# Stepwise mutation of a nanobody against a stress-response A/B barrel protein

The target is a stress-response A/B barrel domain-containing protein from Bacteroidota. Its binding site combines a helix, the loop that follows it and an adjoining strand.

Target sequence: MIKHIVMFKITDAENIDDRLNKALKMKSVFDNLIERIDTIRFYEVGINSGNSDSAYDLVINSSFNTWSDLETYVKHPEHQEAIKLNKHIQKVKAVIDYEI

Starting nanobody (VHH): QVQLQESGGGLVQAGGSLRLSCAASGRTDNLYSMAWFRQTPGKEREFVAAINRLLDRTLYADSVKGRLTISRGNAKNTVSLQMNVLKPDDTAVYYCAAVYRVGGGKERYWGQGTQVTVSS

In silico complex, binder last:
Amino acid sequence: MIKHIVMFKITDAENIDDRLNKALKMKSVFDNLIERIDTIRFYEVGINSGNSDSAYDLVINSSFNTWSDLETYVKHPEHQEAIKLNKHIQKVKAVIDYEI
Amino acid sequence: QVQLQESGGGLVQAGGSLRLSCAASGRTDNLYSMAWFRQTPGKEREFVAAINRLLDRTLYADSVKGRLTISRGNAKNTVSLQMNVLKPDDTAVYYCAAVYRVGGGKERYWGQGTQVTVSS
């Protein structure tokens, strides 16, 4: 089973409320992809509630049965559309993929 | 634990109709949505239709709109797929899927599949 964990840090927010609203918008776009993309086994989109200096704003915590299933997800039209809908939000991304 | 049971598959002539059913068991709450996917040999499994339990919202793949209808069944945690004006291209194994809320996330479970064969 493949864990695919993606974190985003929003870089263009004017204030804390704007930062939260942008994170919530990103969450709303990704939250239901499991309904349409068959290779997703587990999917969680979380908003940071911590206060660490190194904290990011949003996490996508997902799992897939195989590396091929992860690749199908990455290339899937519904996933690509979700990325497009959030393109206007400036952000940095971190990714980790590992087997369990 | 969570188990999905499909029924209603079979052989039908082009232009005909079938009704598929699926029941989810093993958990009594936190069911988020149910869906149908299909797979032909040598192709990837594709989305057909879904129904969301919160709002009875339905979603359809463009290829099936107007011909296939997903609905709740009368029994708890059941869905049906009414399939009309069937074409040879609708021949596939049809899989039921259920998505449950698990903590802050969502997890999908699959049925065993039921064969639908549309002859010309």

All structures and outcomes here come from computation, and none has been measured. Residues are numbered sequentially along each chain, without an antibody numbering scheme.

The target's helix presents Asp31, Asn32, Ile34, Glu35 and Arg36, its loop Ile37, Asp38 and Ile40, and its strand Arg41 through Glu44. The nanobody's CDR1 and CDR2 loops face the helix, its framework covers target Arg36 and Asp38, and its CDR3 runs along the strand. Each step mutates the best nanobody so far, called the reference, and is compared with it.

## Step 1: glycine 105 to asparagine

Should glycine 105 become asparagine, recognition of the target is predicted to deteriorate sharply. In CDR3, Gly105 hydrogen-bonds through its backbone to target Glu44. Asparagine loses that bond and rests against target Phe42, suggesting that a side chain disturbs the fit along the strand. The starting design remains the reference.

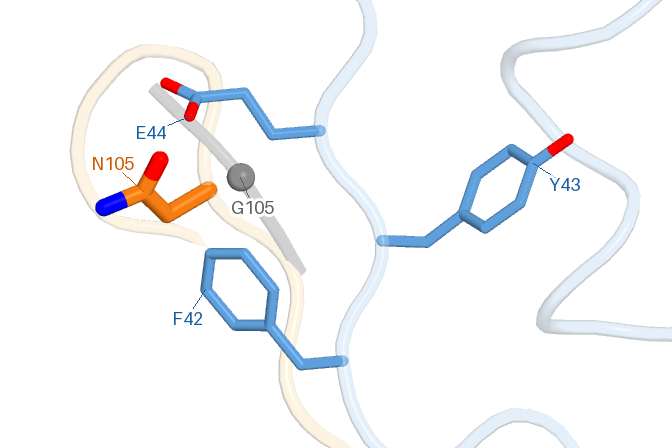
Glycine 105 to asparagine, with the old residue gray, the new one orange, and target Phe42, Tyr43 and Glu44 blue. In every panel, a dashed line is a polar contact in that particular model; only those that persist from model to model count as bonds in the text.

## Step 2: arginine 108 to phenylalanine

After arginine 108 changes to phenylalanine, the binder is expected to hold the target far more loosely than the reference does. This CDR3 arginine hydrogen-bonds to the backbone of target Ile34, Ile37, Asp38 and Ile40. Phenylalanine's ring cannot donate such bonds, which may explain why the variant has no reliable modelled placement. Arginine stays.

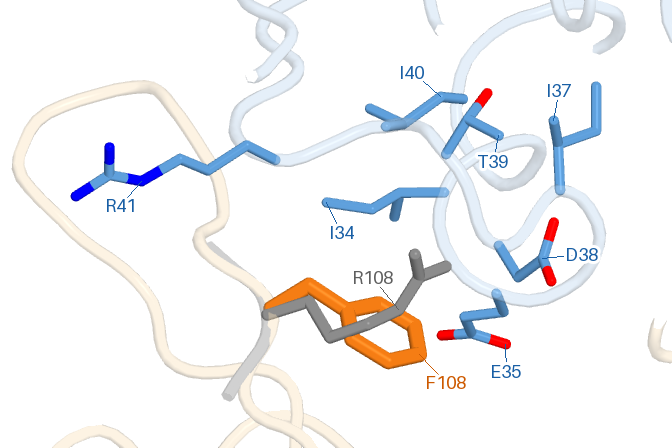
Arginine 108 to phenylalanine, beside target Ile34, Ile37, Asp38 and Ile40.

## Step 3: serine 33 to threonine

Mutating serine 33 to threonine leaves predicted affinity greatly diminished. Both residues lie against target Glu35 from CDR1, and threonine adds a hydrogen bond to it. However, binder Tyr32 loses contact with that glutamate, and binder Arg108 loses its bond to target Ile40. The extra methyl group may shift the wider interface, and serine is kept.

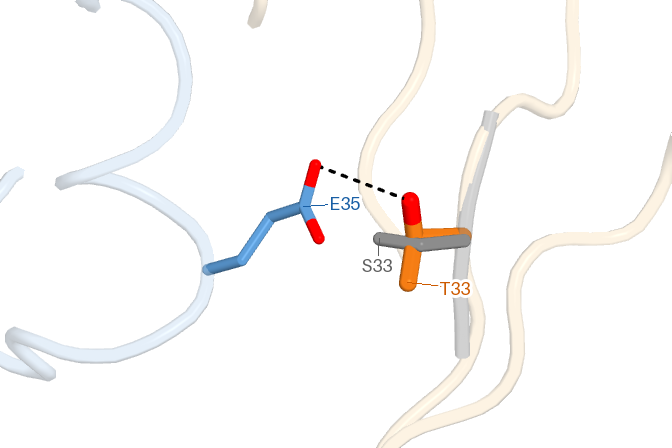
Serine 33 to threonine, next to target Glu35.

## Step 4: tyrosine 32 to aspartate and valine 99 to isoleucine

Tyrosine 32 to aspartate with valine 99 to isoleucine is flagged as a predicted affinity gain. In CDR3, the larger Ile99 keeps valine's contact with target Ile34 and also reaches target Glu35, which gains a hydrogen bond from binder Asn52.

In CDR1, Asp32 gives up tyrosine's hydrogen bond to target Asn32 and puts a negative charge near target Glu35, normally an unfavorable arrangement. Better packing may outweigh that cost, but neither mutation can be credited alone. Both enter the new reference.

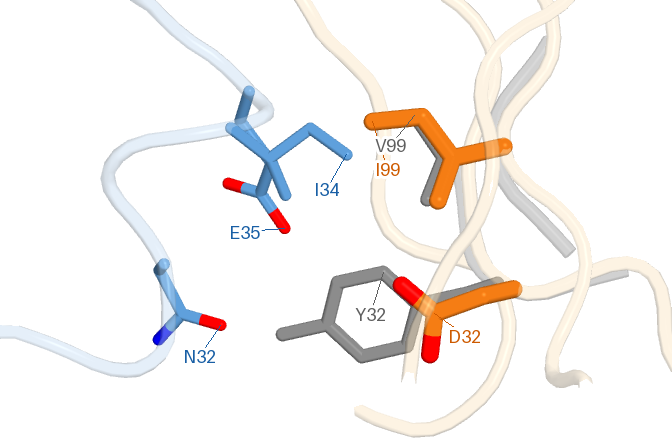
Tyrosine 32 to aspartate and valine 99 to isoleucine, with target Asn32, Ile34 and Glu35.

## Step 5: glycine 104 to aspartate and lysine 106 to tyrosine

Should glycine 104 become aspartate and lysine 106 become tyrosine, modelled recognition deteriorates greatly. Within CDR3, Asp104 loses glycine's backbone hydrogen bond to target Glu44 and only grazes that similarly charged residue. Tyr106 still meets target Ile34 but lacks lysine's hydrogen bond to target Asn32. Either loss could matter, and both mutations are dropped.

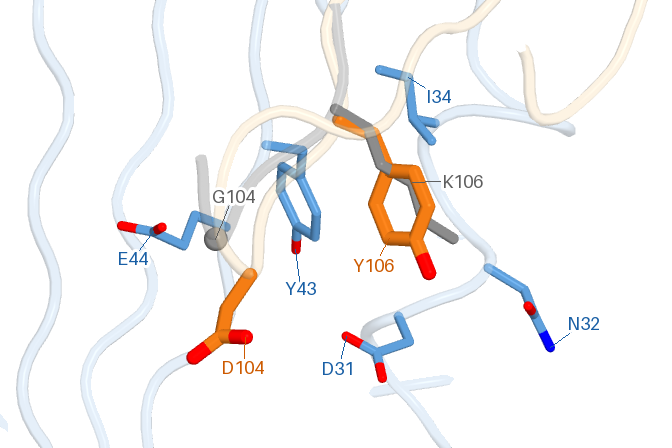
Glycine 104 to aspartate and lysine 106 to tyrosine, with target Asn32, Ile34, Tyr43 and Glu44.

## Step 6: lysine 106 to serine

After lysine 106 changes to serine, the predicted hold is far looser than the reference's. Serine preserves the contact with target Ile34 and the backbone pairing with target Tyr43, but the hydrogen bond to target Asn32 disappears. It is probably too short to stand in for lysine, which stays.

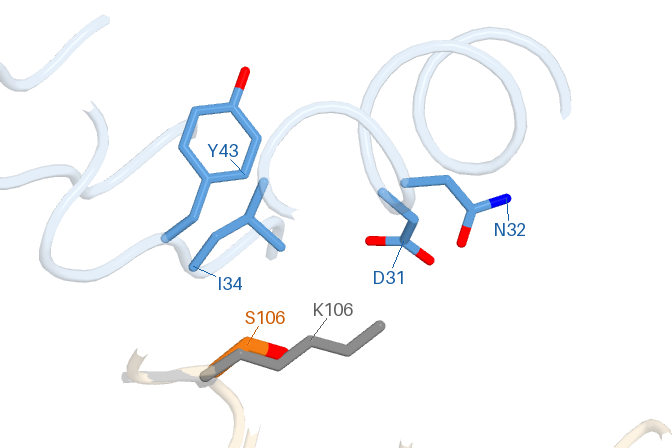
Lysine 106 to serine, near target Asp31, Asn32, Ile34 and Tyr43.

## Step 7: lysine 106 to arginine

With lysine 106 mutated to arginine, computed affinity is diminished. Arginine keeps lysine's contacts and adds a salt bridge to target Glu35. Meanwhile, binder Asn52 loses its bond to that glutamate, and binder Phe37 and Leu59 part from target Arg36. The new bridge appears to come at the expense of other contacts, so lysine remains.

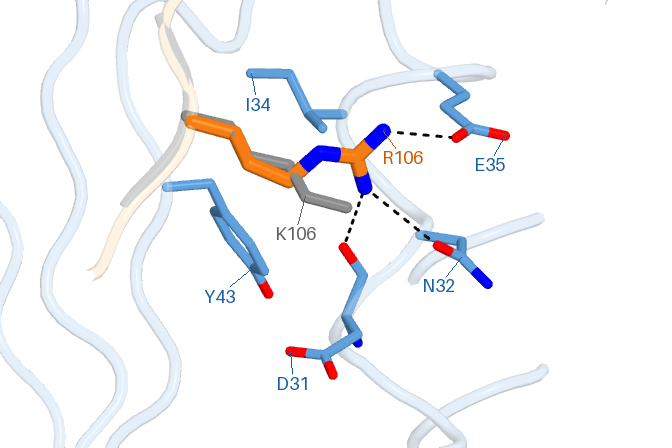
Lysine 106 to arginine, among target Asn32, Ile34, Glu35 and Tyr43.

## Step 8: isoleucine 99 to histidine and lysine 106 to tyrosine

The predictions flag an affinity loss for isoleucine 99 to histidine with lysine 106 to tyrosine. Histidine touches the same target residues as isoleucine, while tyrosine again lacks the bond to target Asn32. Target Glu35 trades its hydrogen bond with binder Asn52 for one with binder Ser33. The two effects cannot be separated, and neither mutation is kept.

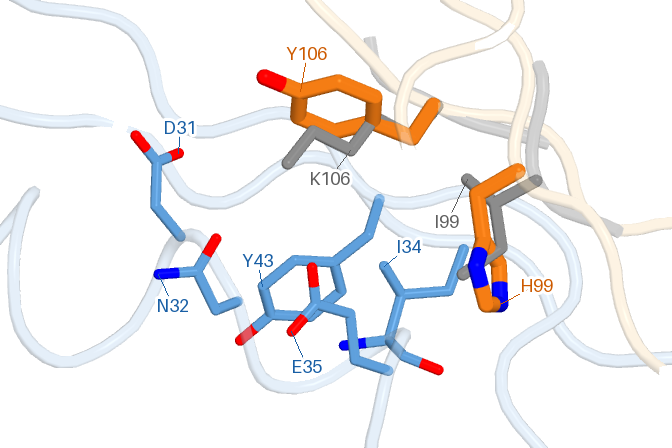
Isoleucine 99 to histidine and lysine 106 to tyrosine, with target Asn32, Ile34, Glu35 and Tyr43.

## Step 9: arginine 108 to serine

Should arginine 108 become serine, recognition is expected to deteriorate severely. No dependable bound arrangement emerges. Serine can donate a hydrogen bond, but its short, neutral side chain presumably cannot reach the backbone oxygens where the target's helix turns into its loop. The reference is unchanged.

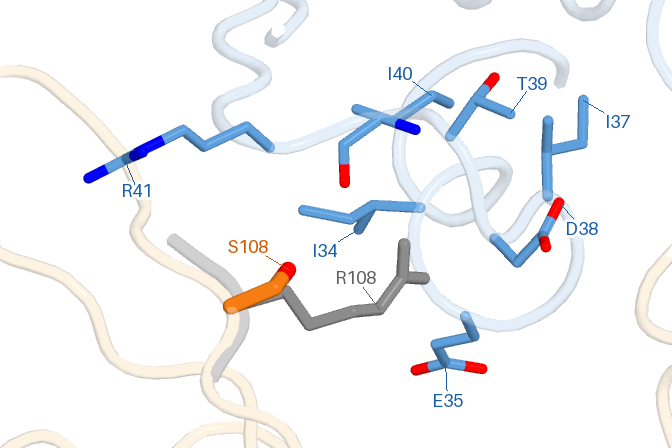
Arginine 108 to serine, laid onto the reference pose beside target Ile34, Ile37, Asp38 and Ile40.

## Step 10: glycine 105 to valine

After glycine 105 changes to valine, the modelled binder holds on much more loosely. Valine presses against target Phe42 and Glu44, but the backbone hydrogen bond to the latter is gone. Its branched side chain restricts the backbone and may prevent a shape that glycine adopts easily. Glycine stays.

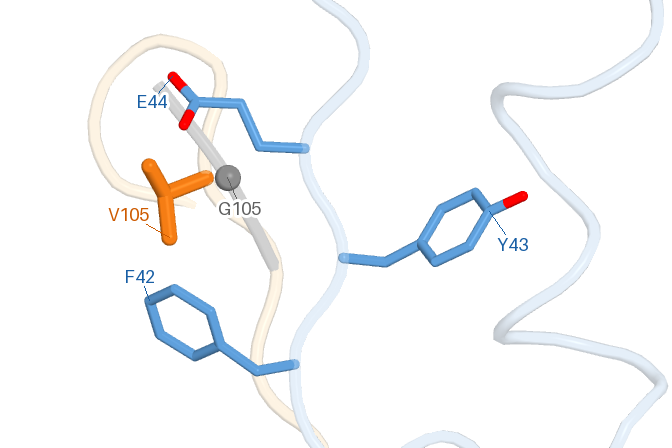
Glycine 105 to valine, against target Phe42, Tyr43 and Glu44.

## Step 11: arginine 57 to leucine

Mutating arginine 57 to leucine lowers predicted affinity. This CDR2 arginine only brushes target Asn32 in the reference, and leucine finds no consistent partner. Binder Phe37 and Phe47 also lose target Arg36. Arginine's charge may suit nearby target Glu35, with which it forms a salt bridge in the starting design. It is retained.

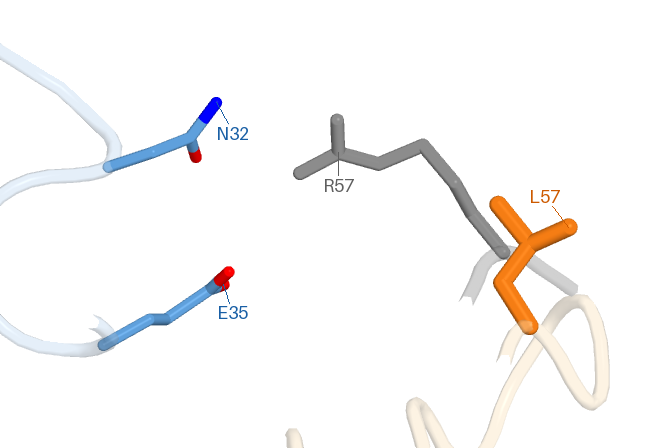
Arginine 57 to leucine, with target Asn32 and Glu35.

## Step 12: glycine 105 to glutamine

Glycine 105 to glutamine is flagged for a large predicted affinity loss. Like valine, glutamine exchanges the backbone hydrogen bond for contact with target Phe42 and Glu44. A flexible polar side chain thus seems as unsuitable as a branched nonpolar one, and the reference stands.

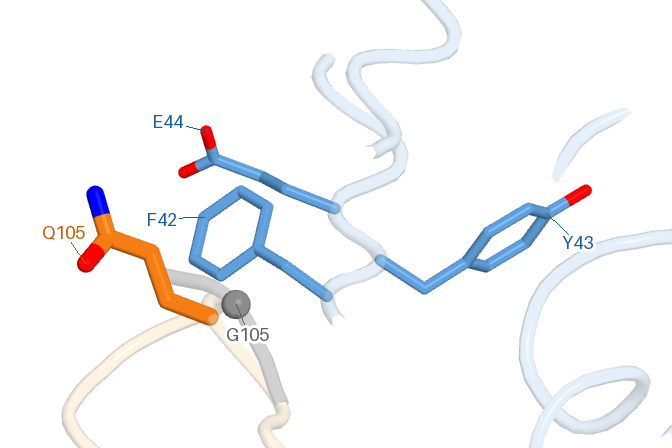
Glycine 105 to glutamine, beside target Phe42, Tyr43 and Glu44.

## Step 13: aspartate 32 to alanine

Should aspartate 32 become alanine, computed recognition deteriorates. Alanine removes the negative charge near target Glu35 and makes no lasting contact itself. Relieving repulsion ought to help, so the local contacts do not explain the result. The effect may be indirect, since binder Asn52 loses its bond to target Glu35 and binder Phe37 and Phe47 leave target Arg36. Aspartate stays.

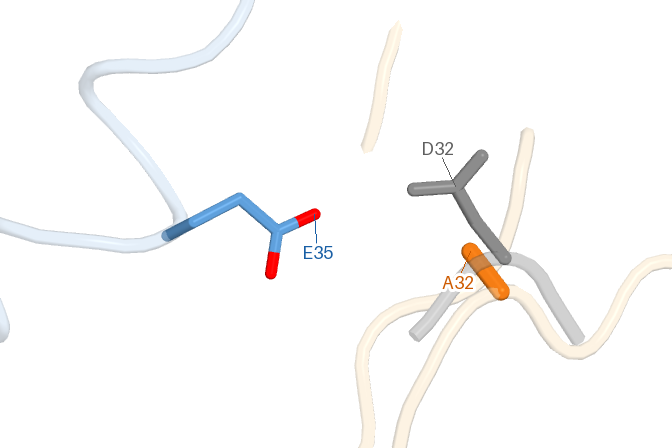
Aspartate 32 to alanine, near target Glu35.

## Step 14: arginine 108 to leucine

After arginine 108 changes to leucine, the expected hold is far weaker, and the binder cannot be placed with confidence. Leucine can mimic arginine's hydrocarbon stem but offers nothing to the target's backbone oxygens. This again points to the importance of the charged tip, and the mutation is discarded.

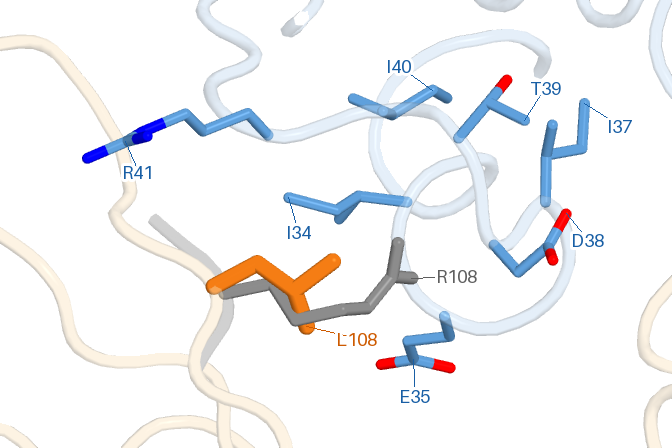
Arginine 108 to leucine, overlaid on the reference pose with target Ile34, Ile37, Asp38 and Ile40.

## Step 15: glutamate 107 to leucine

With glutamate 107 mutated to leucine, predicted affinity improves over the reference. The CDR3 glutamate only skims target Ile34, Arg41 and Phe42, whereas leucine settles against the last two. An aromatic ring and an arginine's stem offer a nonpolar surface, which probably suits leucine better than a carboxylate. Leu107 joins the reference.

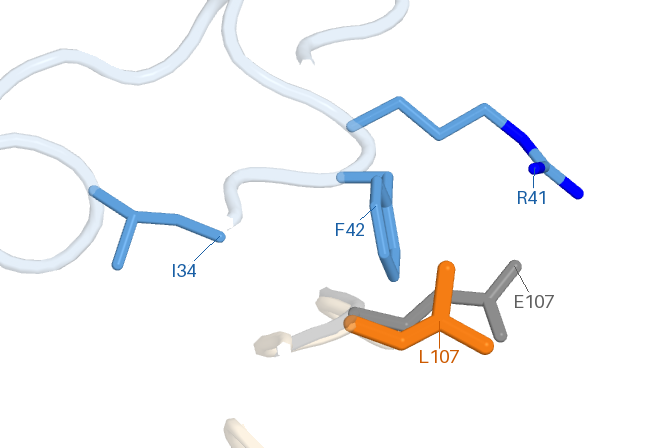
Glutamate 107 to leucine, with target Ile34, Arg41 and Phe42.

## Step 16: arginine 108 to lysine

The predictions flag an affinity gain for arginine 108 to lysine. Lysine keeps the hydrogen bonds to the backbone of target Ile34, Ile37, Asp38 and Ile40, along with the backbone pairing to target Arg41. In the framework, Phe37 gains contact with target Glu35 and Ile37, although binder Arg45 loses its salt bridge to target Asp38.

Exposed carbonyl oxygens at the end of a helix welcome a positive charge, and lysine's compact tip may fit among them more neatly. Lys108 is carried forward.

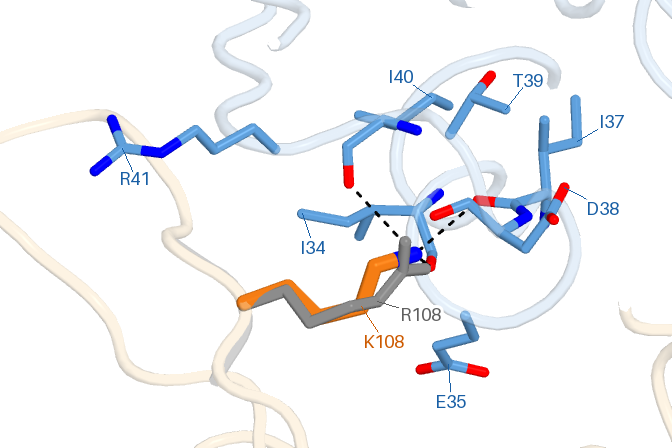
Arginine 108 to lysine, among target Ile34, Ile37, Asp38, Ile40 and Arg41.

## Step 17: serine 33 to lysine and glycine 105 to lysine

Should serine 33 and glycine 105 both become lysine, predicted recognition deteriorates steeply. Binder Lys33 forms a salt bridge with target Glu35, and binder Lys105 leans on target Phe42 and Glu44, but framework Phe37 loses its newly gained contacts. Earlier steps make position 105 a likely cause, though this pair cannot establish that. Neither mutation is kept.

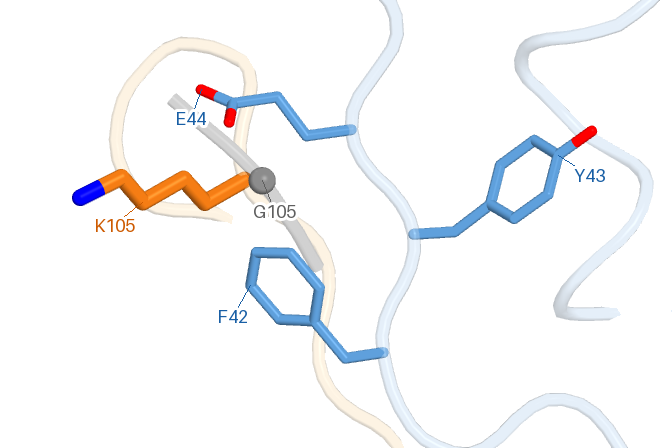
Glycine 105 to lysine, beside target Phe42, Tyr43 and Glu44.

## Step 18: glycine 105 to isoleucine

After glycine 105 changes to isoleucine, the computed hold is much looser. Isoleucine contacts target Phe42 and Glu44, while binder Leu107 loses target Arg41. Glycine touches the strand only lightly in this reference, so its value probably lies in its small size or backbone freedom more than in any one hydrogen bond. It stays.

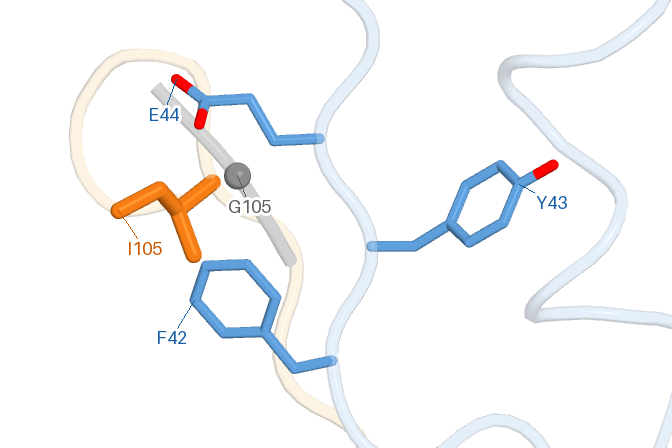
Glycine 105 to isoleucine, with target Phe42, Tyr43 and Glu44.

## Step 19: glycine 104 to lysine and lysine 108 to phenylalanine

Glycine 104 to lysine with lysine 108 to phenylalanine is flagged for a large predicted affinity loss. No trustworthy pose results. Binder Gly104 has only slight contact with target Glu44, whereas Lys108 anchors the binder to the target's loop. Phenylalanine alone has a similar effect in step 2 and could account for this one. Both mutations are dropped.

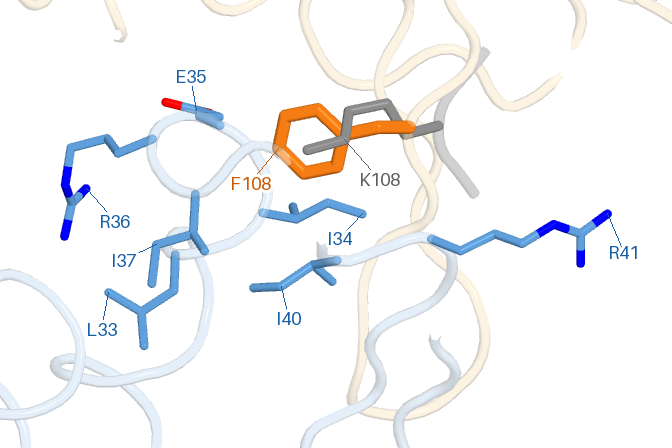
Lysine 108 to phenylalanine, laid onto the reference pose near target Ile34, Ile37, Ile40 and Arg41.

## The final design

The best design is the reference from step 16, carrying tyrosine 32 to aspartate, valine 99 to isoleucine, glutamate 107 to leucine and arginine 108 to lysine. It is predicted to bind far better than the starting nanobody, and its interface is modelled with confidence.

Final sequence: QVQLQESGGGLVQAGGSLRLSCAASGRTDNLDSMAWFRQTPGKEREFVAAINRLLDRTLYADSVKGRLTISRGNAKNTVSLQMNVLKPDDTAVYYCAAIYRVGGGKLKYWGQGTQVTVSS

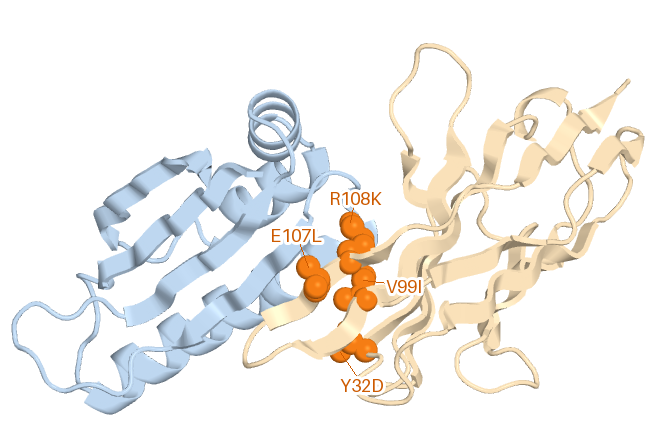
The final complex, with the target pale blue, the binder pale orange and the side chains that differ from the start as orange spheres.

## What this target wants from a binder

The predictions favor a CDR3 whose backbone pairs with target Tyr43 and Arg41 through binder positions 106 and 108. Position 108 needs a long, positively charged hydrogen-bond donor for the backbone at the end of the target's helix, with lysine preferred to arginine. Lysine is also the best residue tried at 106, where it reaches target Asn32. Between them, leucine at 107 covers target Arg41 and Phe42, while position 105 should remain glycine.

Around target Glu35, the predictions favor binder Ser33 and Arg57, together with the pair Asp32 and Ile99. Framework Phe37, Phe47 and Trp110 complete the interface over target Arg36 and Asp38.

They disfavor neutral residues at binder position 108, every side chain tried at 105, and mutations that gain a bond to target Glu35 while disturbing contacts elsewhere.